A lysine near the C-terminus sat at the centre of this site, with helical surface on one side and loops bearing glutamates and hydrophobic residues on the other. The target was the omega subunit of DNA-directed RNA polymerase from Campylobacterales, and the binder was an antibody Fv.

Target sequence: MNRLEITLSKALPFVGGDIYLLAIIVAKRAEQIANGDEPMVSENEIKDYKPADIALLELSKGLLEYDVA

Starting Fv: VH: EVQLQQSGAELVKAGASVKLSCPASGLTFTKYPMHWVKQRPEQGLEWIGRILPKSGRTKFDPKFQGKATITADTSSNTAYLQLSSLTSEDTAVYYCARLYRPDLDYWGQGTTLTVSS VL: DIQMTQSSSSFSVSLGDRVTITCKATEDIFDDVAWYQQKPGSAPRLLISGADTLETGVPSRFSGSGSGKDYTLSITSLQTEDVATYYCQQSYDPTPTFGGGTKLEIK

The structures were models, and every effect on binding was a computational judgement of the predicted interface, with nothing measured. Numbering runs sequentially along each chain. Antibody residues are marked heavy or light, and unmarked residues belong to the target.

At the outset, the light chain met the lysine, K61, and the helix carrying R3, K10 and F14. Heavy CDR-H2 lay along G62 to Y66, and CDR-H3 reached the loop around E38.

The first design combined heavy P102I, in CDR-H3, with light Y92L, in CDR-L3. The proline had rested on V41 and S42, and the tyrosine on K10. The pair was predicted to be harmless, and the starting Fv remained the parent sequence. Isoleucine kept the S42 contact and leucine still lay against K10, so that contact apparently needed no aromatic ring.

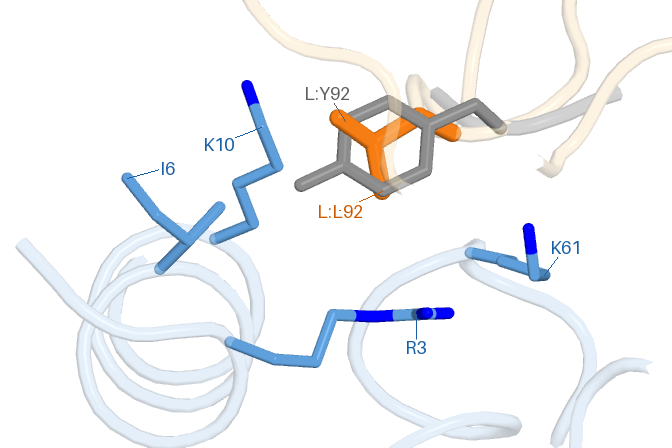
Light Y92L near R3, I6, K10 and K61, with the old side chain gray, the new one orange and target residues blue. Dashes in these pictures mark polar contacts in a single prediction; some don't hold up in repeat predictions, and the text doesn't count them.

In CDR-H2, heavy L52K and S55A replaced a leucine lying on L63 and E65 and a serine hydrogen-bonded to E65. This design ranked lower and could not be docked reliably. A charge beside the nonpolar L63, or loss of the serine hydroxyl, might have been responsible.

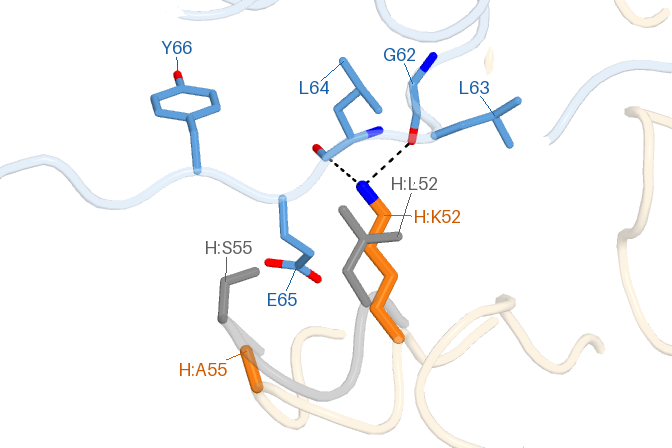
Heavy L52K and S55A beside the target stretch from G62 to Y66.

Light T53V altered a CDR-L2 threonine that only grazed N44. The ranking hardly moved. Valine, similar in shape, grazed N44 too, suggesting that the hydroxyl contributed little here.

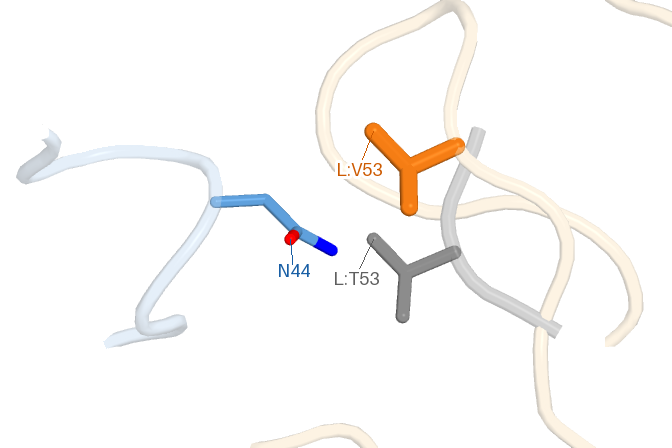
Light T53V next to N44.

Heavy L99Q was then paired with heavy P102I, changing CDR-H3 residues that had leaned on L63 and on V41 and S42, respectively. The design ranked higher and became the parent sequence. Glutamine only brushed M40 and L63, while isoleucine made glancing contact with those residues and with V41, S42 and K61. Light Y92 gained a backbone hydrogen bond to K61, although heavy Y32 eased off M40 and light F30 off I6. The Fv may have reseated slightly, but neither substitution could be credited alone.

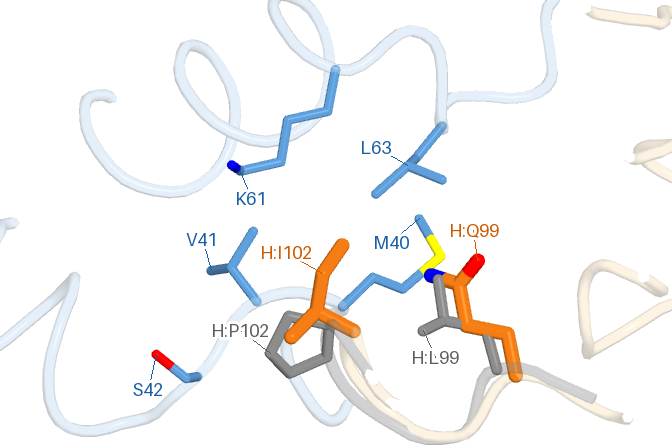
Heavy L99Q and P102I among M40, V41, S42, K61 and L63.

Heavy R50H and Y100H put histidines in place of a CDR-H2 arginine bonded to the G62 backbone and a CDR-H3 tyrosine that lay against E38 and hydrogen-bonded to it. Together they were predicted to be harmful. The histidines reproduced these interactions, so the contacts left the decline unexplained.

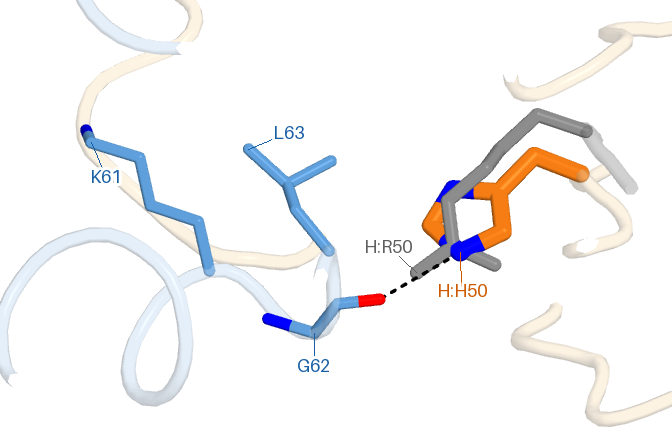
Heavy R50H near K61, G62 and L63.

Light Y92I removed the ring lying on K10, at a position whose backbone now bonded to K61. It ranked below the parent sequence. Isoleucine merely skimmed R3, I6, K10 and K61, the backbone bond disappeared, and CDR-L2 lost its hydrogen bonds to N44. Branching close to the main chain may have suited this spot poorly.

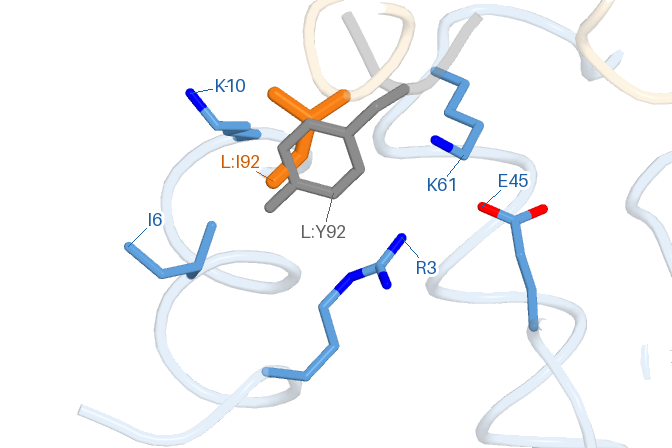
Light Y92I among R3, I6, K10, E45 and K61.

Light S91D and Y92N changed both CDR-L3 residues whose backbones held K61, again taking the ring off K10. The prediction was that this did harm. Aspartate retained its backbone bond, but asparagine traded K10 and K61 for a hydrogen bond to R3. That was perhaps a poor exchange, though the added negative charge could also have mattered.

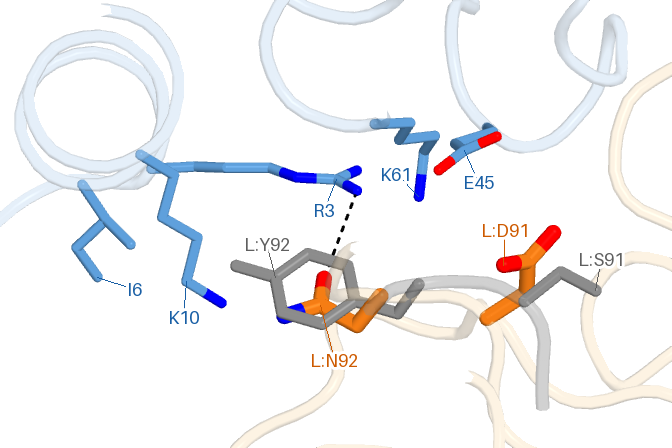
Light S91D and Y92N near R3, I6, K10, E45 and K61.

Further along CDR-L3, light T95L replaced a threonine with no consistent target contact. It was predicted to be harmless. Leucine found no partner either, which probably explained the indifference.

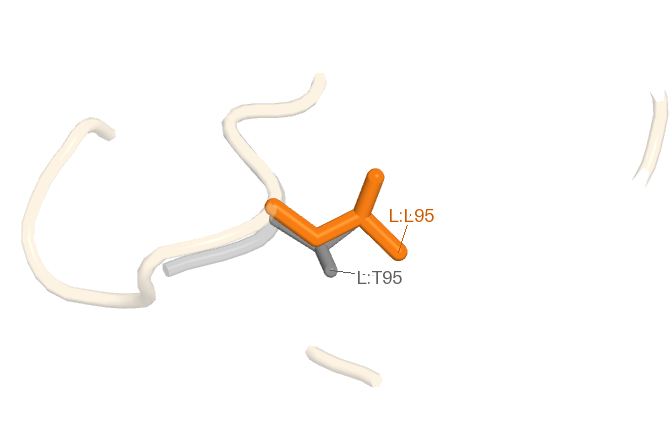
Light T95L, with no target residue close enough to be drawn.

Heavy S55K and Y100Q revisited the serine bonded to E65 and the tyrosine on E38. The design ranked lower. Lysine kept the backbone bond to E65, lay against that residue and formed a salt bridge with D67, while glutamine had no stable partner. The new ion pair evidently did not offset whatever was lost with the serine hydroxyl or the tyrosine.

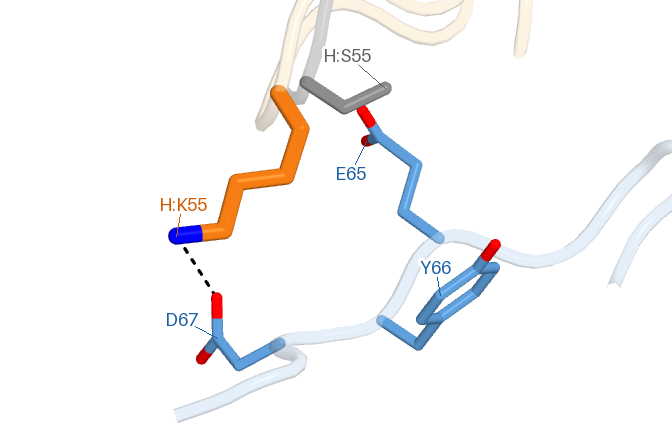
Heavy S55K beside E65, Y66 and D67.

Two prolines were exchanged in heavy P33D and light P94I. The first, in CDR-H1, had just reached L63, and the second, in CDR-L3, sat against F14 and K61. This design ranked far lower, with no dependable binding mode predicted. Aspartate may have been unwelcome beside a leucine, or isoleucine too bulky against F14.

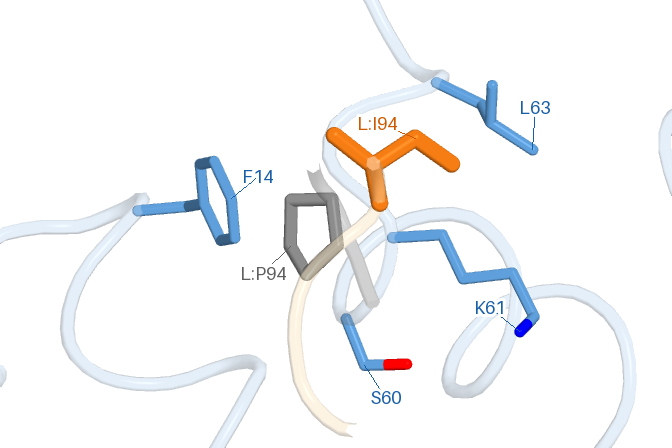
Light P94I near F14, S60, K61 and L63.

Heavy R57F replaced a CDR-H2 arginine that lay on Y66 and bonded to its backbone. The design ranked level with the parent sequence. Phenylalanine settled against E65 instead, so the arginine's interactions seemed replaceable.

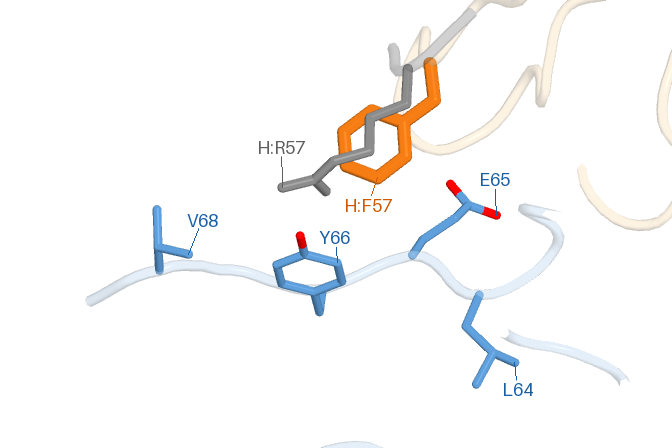
Heavy R57F alongside L64, E65, Y66 and V68.

Heavy I102P restored the original proline where isoleucine had lightly touched M40 to S42, K61 and L63. The reversal was predicted to be harmless, and the parent sequence kept its isoleucine. Proline grazed only M40 and S42. Since heavy Q99 was still present, the earlier gain probably came mainly from the glutamine, although its sparse contacts did not show why.

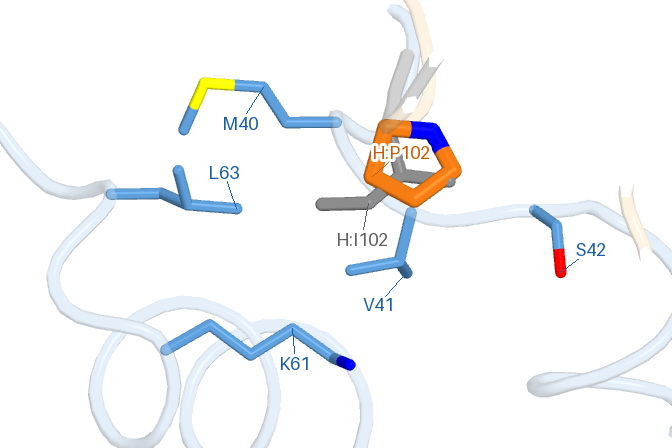
Heavy I102P near M40, V41, S42, K61 and L63.

Heavy L52Q and Y100W made the residue on L63 and E65 polar and enlarged the ring on E38. They were predicted to be very harmful, and the model found no convincing placement. Both designs that put a polar residue at heavy position 52 had now ranked lower, hinting that L63 preferred a nonpolar neighbour. Each carried a second substitution, however, and tryptophan may simply not have fitted.

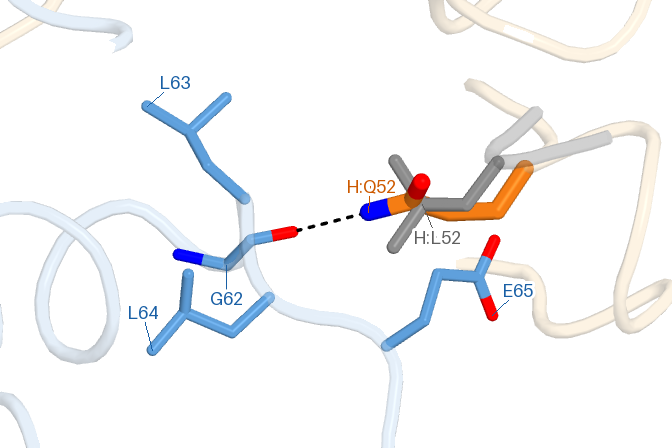
Heavy L52Q beside G62, L63, L64 and E65.

Light P94A changed the proline against F14 and K61 on its own. It was predicted to be helpful and was adopted into the parent sequence. Alanine preserved both contacts, while light D32 gained a salt bridge with R3, light Y92 also reached R3, and heavy P33 met M40. A smaller, less constrained residue may have let the light chain settle closer, which would also fit the result with isoleucine here.

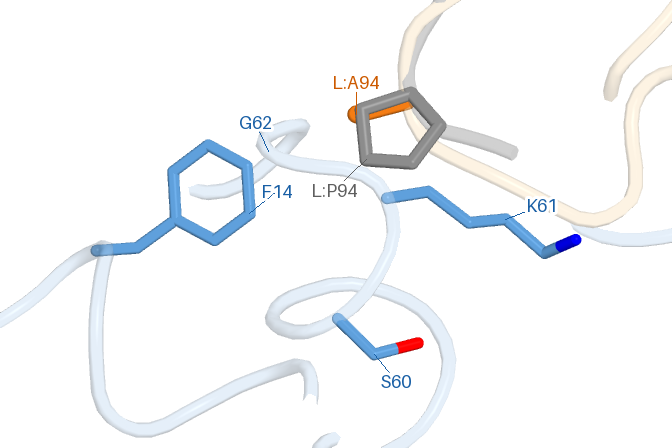
Light P94A near F14, S60, K61 and G62.

Light Y92L was then tried alone, with the tyrosine now on R3 and K10 and its backbone bonded to K61. The design ranked higher and became the parent sequence. Leucine gave up R3 but, unlike isoleucine or asparagine, kept both the K10 packing and the K61 bond. Heavy R101 meanwhile gained a salt bridge with E38, and heavy K54 lost its backbone bond to E65. Leucine had brought no gain in the first design, so its benefit seemed to depend on the intervening substitutions.

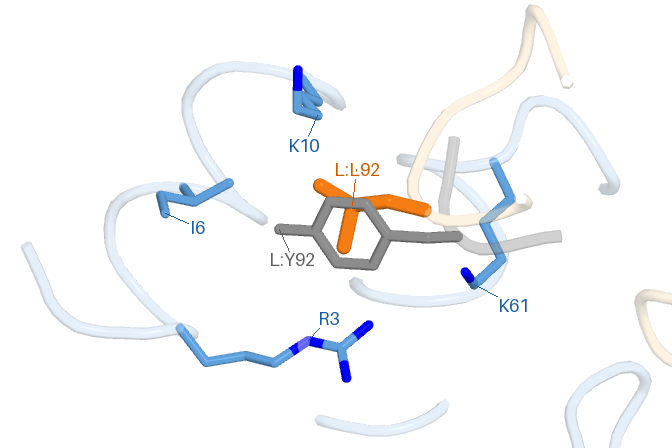
Light Y92L among R3, I6, K10 and K61.

Heavy R101K and D105K both lay in CDR-H3. The arginine had paired with E38, rested on E38 and V41, and bonded to the P39 and V41 backbones, whereas the aspartate had no regular target contact. The pair was predicted to be helpful and was carried forward. Heavy K101 kept the salt bridge, the P39 bond and the V41 packing, and added M40, while heavy K105 stayed clear of the target. Heavy Y32 returned to M40, heavy P33 took over L63 from heavy L52, and heavy K54 regained its E65 bond, though heavy Y100 lost its bond to E38. Closer packing on M40 or a more positive loop near this acidic region could have accounted for the gain.

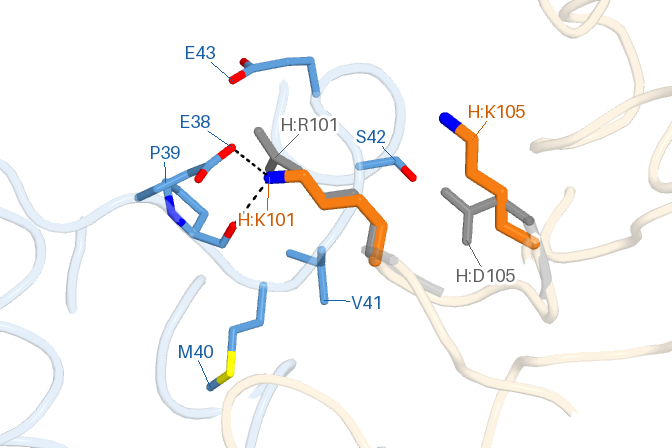
Heavy R101K and D105K with the target stretch from E38 to E43.

Heavy Y32R replaced the CDR-H1 tyrosine lying on M40. It ranked lower. Arginine formed a salt bridge with E38, but heavy K31 lost its own, and heavy K101 came off M40. The substitution appeared to sacrifice nonpolar packing only to compete for a glutamate that was already paired.

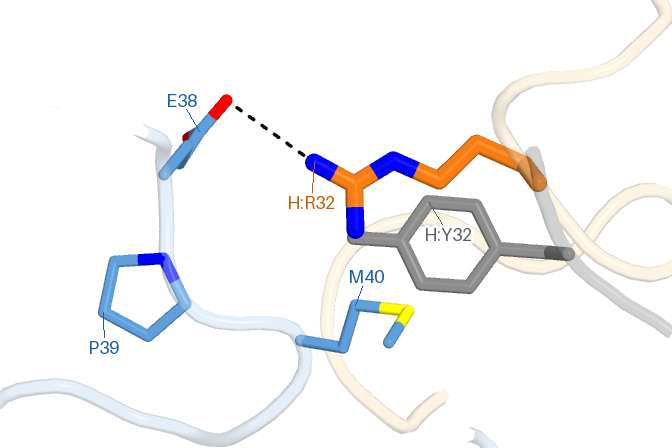
Heavy Y32R near E38, P39 and M40.

The best design carried heavy L99Q, R101K, P102I and D105K with light Y92L and P94A. It ranked far higher than the starting Fv, and its interface was predicted with confidence.

Final Fv: VH: EVQLQQSGAELVKAGASVKLSCPASGLTFTKYPMHWVKQRPEQGLEWIGRILPKSGRTKFDPKFQGKATITADTSSNTAYLQLSSLTSEDTAVYYCARQYKIDLKYWGQGTTLTVSS VL: DIQMTQSSSSFSVSLGDRVTITCKATEDIFDDVAWYQQKPGSAPRLLISGADTLETGVPSRFSGSGSGKDYTLSITSLQTEDVATYYCQQSLDATPTFGGGTKLEIK

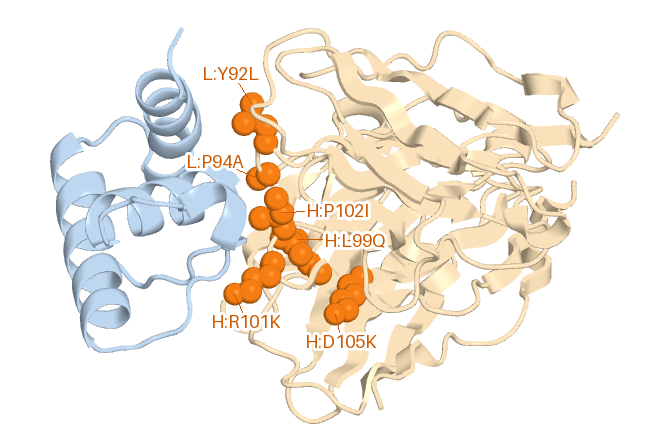
The final complex, with the target pale blue, the Fv pale orange and the side chains that differ from the start as orange spheres.

Overall, the predictions favored a binder that held K61 with the backbones of light positions 91 and 92 and the carboxylate of light D32. Leucine suited light 92, and a small residue at light 94 suited F14, while light F30 covered R3 and I6 and acidic light-chain residues paired with R3 and K10. On the heavy chain, the preferred arrangement had glutamine at 99, lysines at 31 and 101 facing E38, and tyrosine at 32 over M40. Heavy R50, L52 and S55 were best retained along G62 to E65, as were heavy P33 and Y100, although these were only ever changed in pairs. Heavy 57 and 102 and light 53 and 95 tolerated the alternatives tried. The predictions argued against isoleucine at light 92 and against trading M40 packing for another charge near E38. More tentatively, they disfavored bulk at light 94 and polar replacements for heavy P33 and L52 beside L63.